# Reading the interface between a minibinder and a tick protein

The target, a putative negative regulator of NF-κB from Ixodes ticks (possibly one domain of it): MSRSCCNALVEKLLDAGSPVDQPNKYGLTALSYAILSKADASVVYSLVSRGADPDVRVEWLRKTLLQLAVLGGDVERVCTLIRYGASPSTGNSEGESALSLALQSNRPLALWMLRAVAEVGAARRMVRNASRADSPEGVTAELFAEASSTPTLKRICRAAFRRRLGWRADAVASALPLPSKIREFLLLRGDV

The starting design, a 63-residue minibinder: MTEEKKRKRKWLRLDIIAFKNFLIPLVEKNKKQSDPKMKKELEKAIKKTMEPLIEALKELEEL

The two are predicted to dock like this:
């Protein structure tokens, strides 16, 4: 599947000779194909490094790729999209976001997203309100705790680093002579 | 069959694969979903994904 999807995406780009984000008649871009077909992160990296927008919307569902990956339960593509700059808090006209969908379907993933991006403001308030409980346990308690406080300094710094570098952040963090734990933290691995 | 037609068939098959790969997990999640709001959202996404899938399958048959 992944090798076949990679070849198809490359052929689509070569064949069209068009902008990397050119949608077909169904509203699918090369990045859309990669995400919906569960392509390896290397294919997604290749597309975003050529300028593909990780926040592209699929018009027939009126959802971003990140929202579609959450709805489909594809944790690996969610993480890949966020690593390459997708926004979990961008709402549609109905107020729906990838973060709000994750809160309903996969709360560990919602916690990961909240920490990875260090969201503030309305997104954080929404998480706090949705995770409020009388006797919270497990991940719901962690969500409420995270959303009820300011993001830690290290998470704010990581978010700034990743926002400035976009898709290059992973390559830069991997190439720097960093202690292993700091590199993993910047790469959104291990303790997020 | 022309080179253009061969290329169109190839892209249609990729579209079909993408729709199927997205649709299958939605159906499986909907079977397990008890929250009415989330179940309604999944059913909407399933219906909206089925429409272009069926259209693509019909187009492929005609090529």

The site on the target combines aromatic residues (Tyr26, Tyr33 and Trp60) with leucines (Leu28, Leu36, Leu61, Leu68 and Leu71), alongside charged groups such as Lys12, Lys25, Lys63 and Glu96. The binder lays two helices against it.

Every structure and outcome here is computed, and nothing has been measured. Each candidate is made from the best design so far, called the parent, and compared with it.

## Around the target's Trp60 and Tyr26

The first candidate changes the binder's Thr49 to Gln. In the parent, this threonine on the second helix rests against the target's Trp60. The modelled interface deteriorates sharply, and the binder can no longer be placed reliably. Glutamine is longer and more polar, and may fit poorly beside the indole ring.

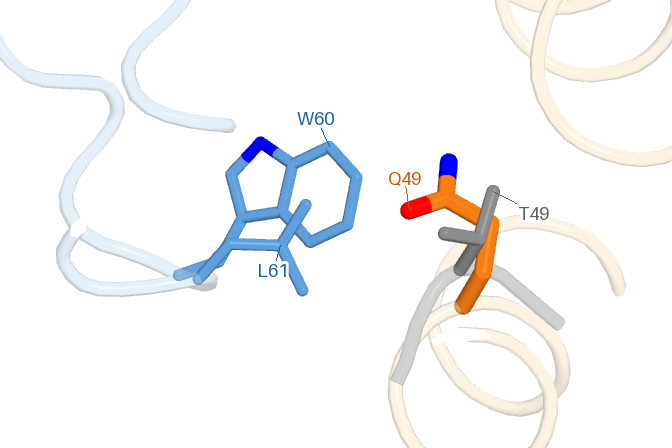
Thr49 to Gln, laid onto the parent's pose near Trp60 and Leu61, with the old side chain gray, the new one orange and target residues blue. In every panel, a dashed line is a polar contact in that particular model; some don't hold up in repeat predictions, and the text doesn't count them.

Farther along that helix, Ala56 touches the target's Tyr26, and the next mutation is Ala56 to Tyr. It is predicted to weaken binding, and the pose becomes uncertain. There may be too little room for a ring where a methyl group already reaches the target.

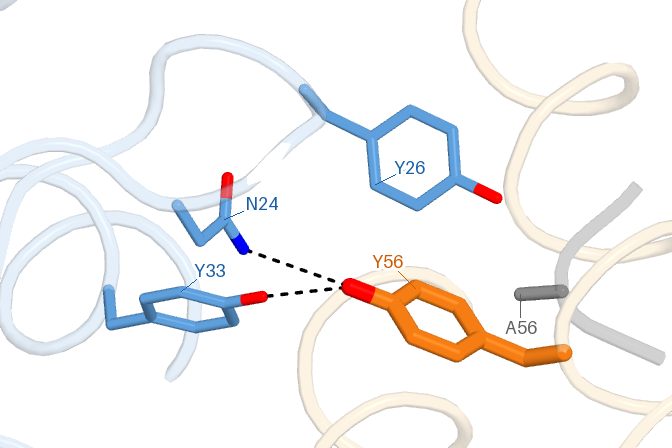
Ala56 to Tyr, with the target's Asn24, Tyr26 and Tyr33.

## The target's Ser37, Leu36 and their neighbors

Two binder mutations come together here, Asn21 to Val and Ala56 to Gly. Asn21, on the first helix, lies against the target's Ser37, while Ala56 meets Tyr26. The calculation strongly disfavors the pair and offers no dependable arrangement. Valine removes a polar group beside a serine, and glycine tends to loosen helices, so either could be responsible.

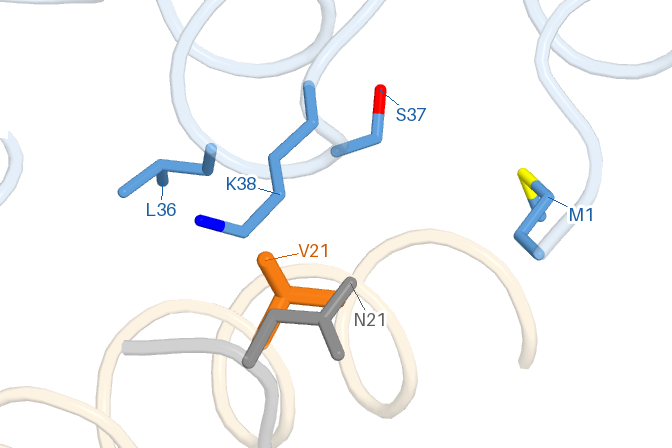
Asn21 to Val, with the target's Met1, Leu36, Ser37 and Lys38.

Another candidate combines Phe22 to Glu with Glu41 to Asp. The binder's Phe22 nestles among the target's Leu36, Leu61 and Leu68, and its Glu41 forms a salt bridge with Lys63, close to the like-charged Glu96. By the model, this design is far less likely to bind, and its position is unresolved. A charge among leucines is probably costly, but the shorter aspartate might also miss the lysine.

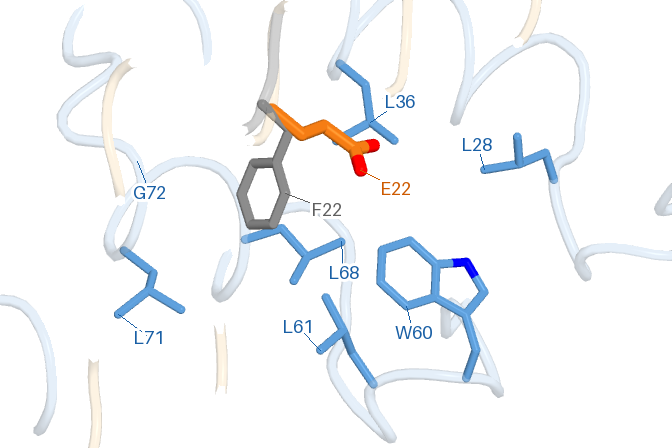
Phe22 to Glu, laid onto the parent's pose, with target residues including Leu36, Leu61 and Leu68.

## The target's Lys25 and Tyr26 loop

Near the binder's C-terminus, Glu59 makes a salt bridge with the target's Lys25. Changing Glu59 to Lys is predicted to weaken binding greatly, and leaves no trustworthy pose. The likely cause is that an attraction has become a repulsion between two lysines.

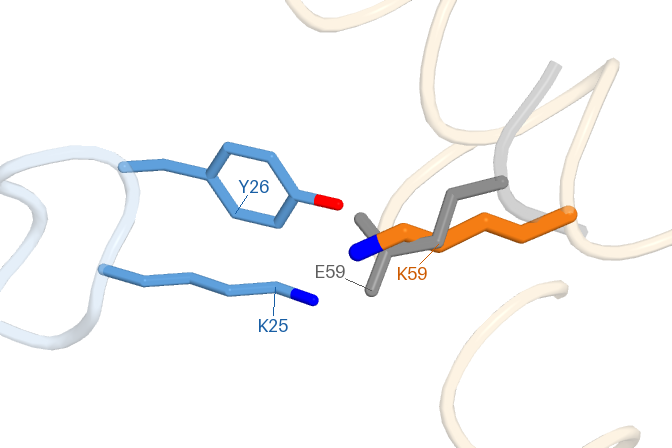
Glu59 to Lys, with the target's Lys25 and Tyr26.

On the first helix, the binder's Leu12 only grazes the target's Tyr26. With Leu12 to Tyr, the modelled interface deteriorates badly and the docking becomes doubtful. So faint a contact does not explain the result, though the larger ring might disturb the binder's own packing.

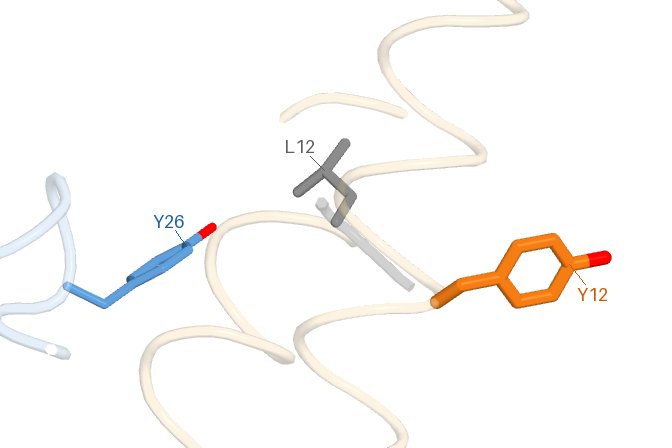
Leu12 to Tyr, laid onto the parent's pose beside the target's Tyr26.

The next candidate carries Phe19 to Lys and Glu55 to Arg. In the parent, Phe19 touches the target's Tyr26, Leu28 and Trp60, and Glu55 leans on Tyr26. The combination is heavily disfavored by the calculation, which cannot settle on a pose. Trading a ring for a charge in a hydrophobic spot is a plausible cause, although this candidate cannot separate the two mutations.

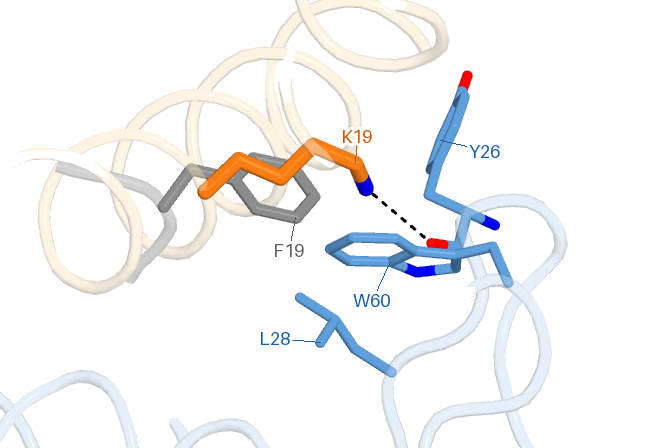
Phe19 to Lys, with the target's Tyr26, Leu28 and Trp60.

The binder's Asp15 hydrogen-bonds to the target's Asn24 and sits against Tyr26. Asp15 to Glu keeps the charge and adds one methylene. The model rates this candidate much less likely to bind and is unsure where it sits. The position seems sensitive to length, perhaps because a longer side chain carries the carboxylate past its partner.

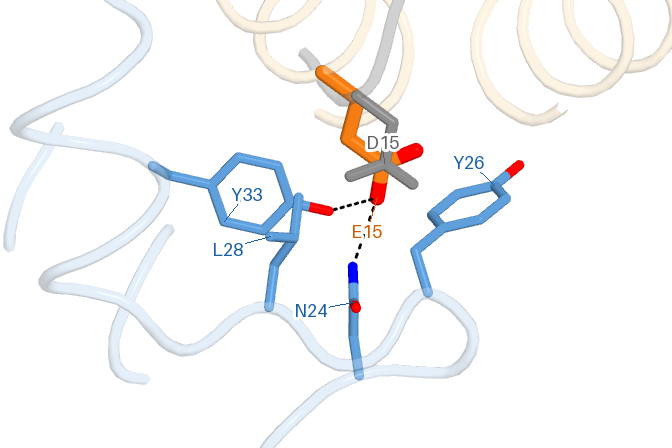
Asp15 to Glu, with the target's Asn24, Tyr26, Leu28 and Tyr33.

## Edges of the site

Lys10, early in the binder's first helix, has no lasting contact with the target. For Lys10 to Phe, the prediction is much weaker binding, with no well-defined complex. The parent's contacts offer no explanation for this.

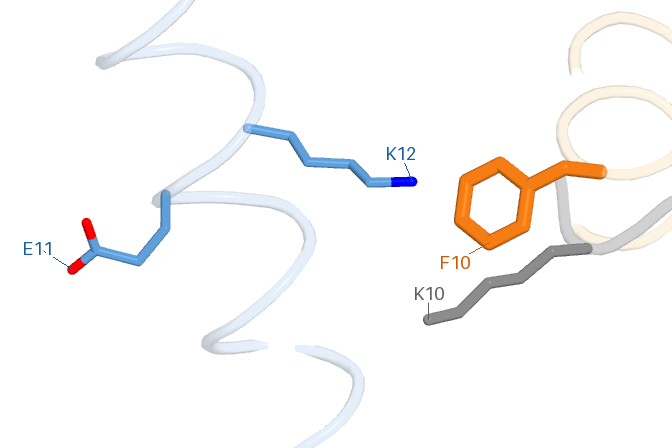
Lys10 to Phe, with the target's Glu11 and Lys12.

Pro25 to Leu is tried together with Glu55 to Arg. The binder's Pro25 just brushes the target's Lys38 and Gly72, while Glu55 rests on Tyr26. The modelled interface is essentially as good as before, and the parent stays.

Leu25 now presses against Lys38, but Arg55 hardly reaches Tyr26. Elsewhere, the binder's Leu12 settles on Tyr26 and its Asp15 on Leu28, while its Lys29 loses a hydrogen bond to the backbone of the target's Leu71. Gains and losses may cancel. Since Arg55 is tolerated here, Lys19 looks the likelier culprit in the earlier pair.

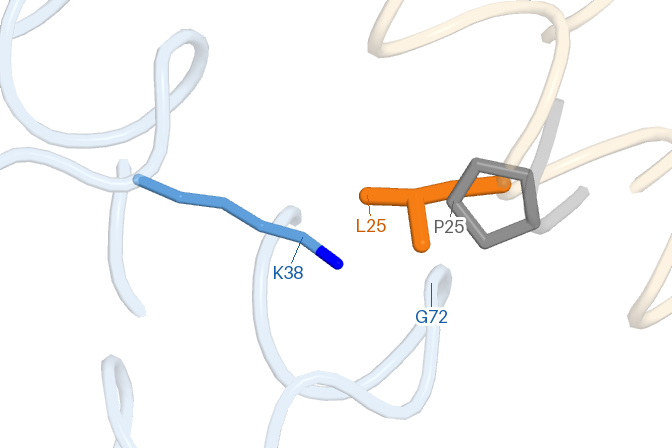
Pro25 to Leu, with the target's Lys38 and Gly72.

Back on the second helix, Lys48 to Trp is paired with Ala56 to Tyr. The original residues contact the target's Leu61 and Tyr26, respectively. Predicted binding weakens substantially, and no reliable pose emerges. The drop is larger than with Tyr56 alone, suggesting that the bulky tryptophan adds trouble of its own.

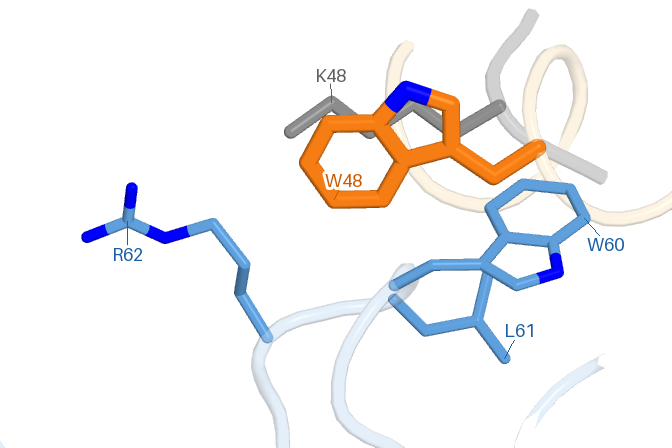
Lys48 to Trp, with the target's Trp60, Leu61 and Arg62.

## The central hydrophobic surface

The binder's Ala18, on the first helix, touches only the target's Tyr33. This candidate changes Ala18 to Met. The modelled interface improves greatly, and the design becomes the new parent.

Met18 reaches the target's Leu28, Leu36 and Ser37 as well as Tyr33, so its flexible, nonpolar chain probably fills space that alanine left empty. The binder's Asp15 also rearranges, giving up Asn24 for a salt bridge with Lys12, a hydrogen bond to Tyr26 and another from its own backbone to Tyr33. Meanwhile, the binder's Phe19 loses touch with Leu28, and its Thr49 with Trp60.

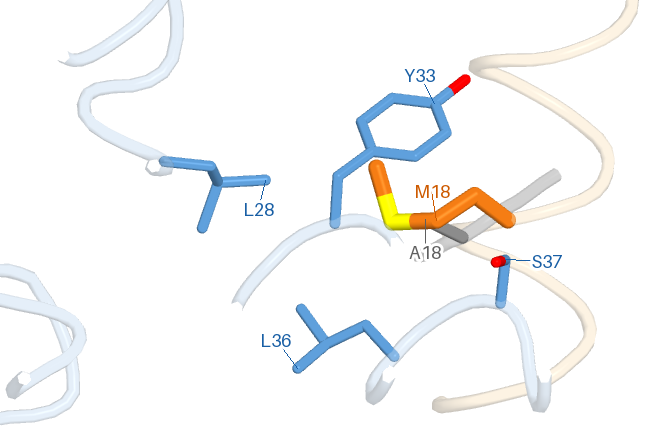
Ala18 to Met, with the target's Leu28, Tyr33, Leu36 and Ser37.

Next door in this parent, Phe19 sits against the target's Tyr26 and Trp60. The mutation is Phe19 to Leu. The calculation strongly disfavors it, and the binder's placement becomes unreliable. Leucine is still hydrophobic, so the site appears to want the size or flat face of a ring, which lysine also lacked.

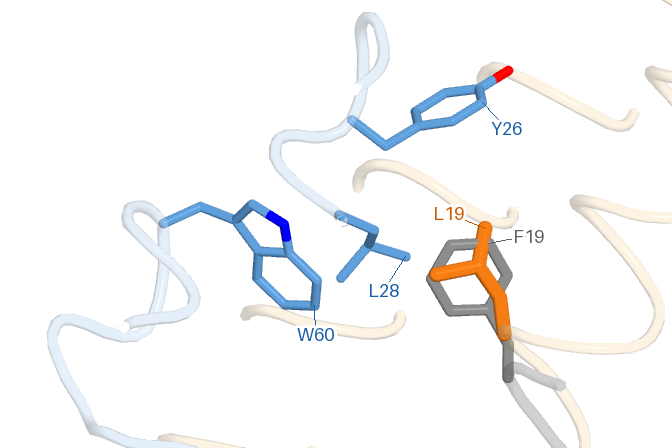
Phe19 to Leu, with the target's Tyr26, Leu28 and Trp60.

The binder's Phe22 still lies among the target's Leu36, Leu61 and Leu68, and this time it is changed alone, Phe22 to Asn. The candidate is far less likely to bind, by the model, and lacks a convincing pose. Like glutamate before it, asparagine is smaller and polar, and presumably cannot replace the ring's packing against the leucines.

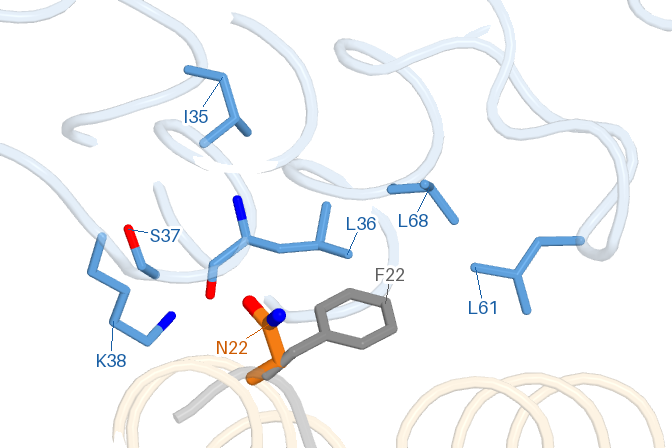
Phe22 to Asn, laid onto the parent's pose, with target residues including Leu36, Leu61 and Leu68.

## Around the target's Leu71

One candidate changes both helices, with Lys29 to Gln and Pro52 to Arg. In the parent, Lys29 hydrogen-bonds to the backbone of the target's Val70 and Leu71, and Pro52 touches Tyr26 and Trp60. The pair is predicted to strengthen binding, and both mutations pass into the new parent.

Gln29 lies against the target's Gly72 and Gly73, while Arg52 keeps only the Trp60 contact. The binder's Met38 also gains contact with Leu101, and its Lys48 hydrogen-bonds to the backbone of Trp60. Removing a proline may steady the second helix, and arginine often sits well against tryptophan, but neither mutation can be credited separately.

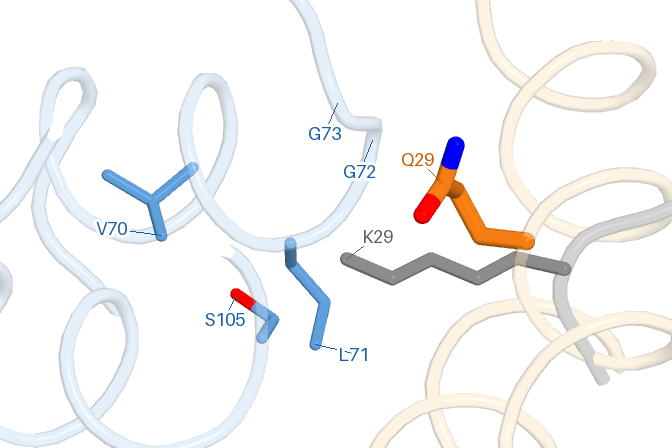
Lys29 to Gln, with the target's Val70, Leu71, Gly72, Gly73 and Ser105.

The binder's Glu41 pairs with the target's Lys63 but also lies near the negative Glu96. Glu41 to Phe removes both the attraction and the repulsion. The modelled interface deteriorates considerably. Phe41 does make contact with Lys63 and Leu71, but this apparently fails to make up for the lost salt bridge.

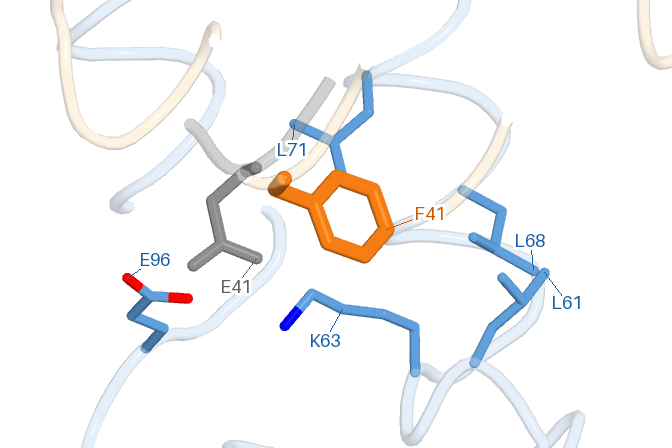
Glu41 to Phe, with the target's Leu61, Lys63, Leu68, Leu71 and Glu96.

A turn earlier on the second helix, Met38 rests on the target's Leu101 and Gln104. Met38 to Phe leaves predicted binding about the same, so the parent is retained.

Phe38 keeps those neighbors, adds Leu71 and Ser105, and hydrogen-bonds through its backbone to Gln104. The binder's Gln33 gains packing and a hydrogen bond with Ser105, and its Asp35 meets Gln104, while Asp15 loses its packing against Tyr33. Extra contacts at this edge do not seem to add up to a better modelled interface.

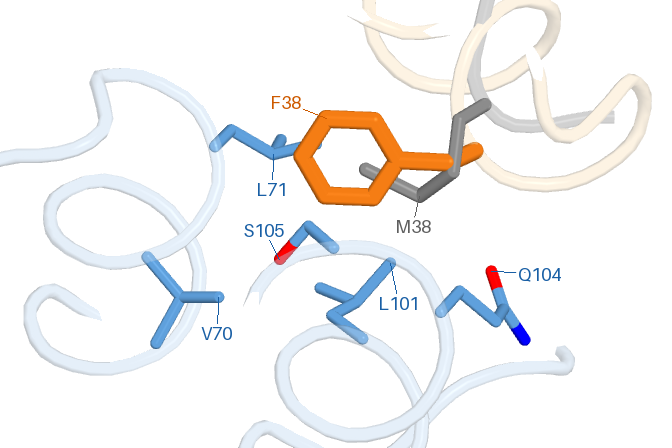
Met38 to Phe, with the target's Val70, Leu71, Leu101, Gln104 and Ser105.

## What this target wants from a binder

The best design carries Ala18 to Met, Lys29 to Gln and Pro52 to Arg. The calculation favors it strongly over the start and is confident about its interface.

Its sequence: MTEEKKRKRKWLRLDIIMFKNFLIPLVEQNKKQSDPKMKKELEKAIKKTMERLIEALKELEEL

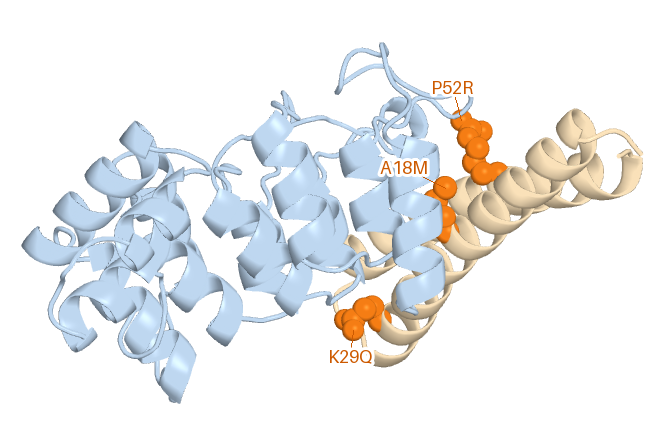
The final complex, with the target pale blue, the binder pale orange and the side chains that differ from the start as orange spheres.

The predictions favor a hydrophobic center on the binder's first helix. Position 18 does best with a long, flexible side chain, methionine here, reaching the target's Leu28, Tyr33 and Leu36. Phenylalanine is preferred at 19, against Tyr26 and Trp60, and at 22, among Leu36, Leu61 and Leu68. The binder's Trp11, Leu14, Leu26 and Leu42 extend the packing, but are untested.

Around that center, the model favors well-placed acids: the binder's short Asp15 by the target's Lys12, Tyr26 and Tyr33, Glu41 opposite Lys63, and Glu59 opposite Lys25. Gln29 and Arg52 are favored as a pair, and position 38 accepts either methionine or phenylalanine.

The predictions argue against shrinking the central rings or making them polar, lengthening Asp15, and giving up the salt bridges at 41 and 59. They also disfavor glutamine at 49 and the added aromatic bulk tried at 10, 12 and 56, and probably at 48.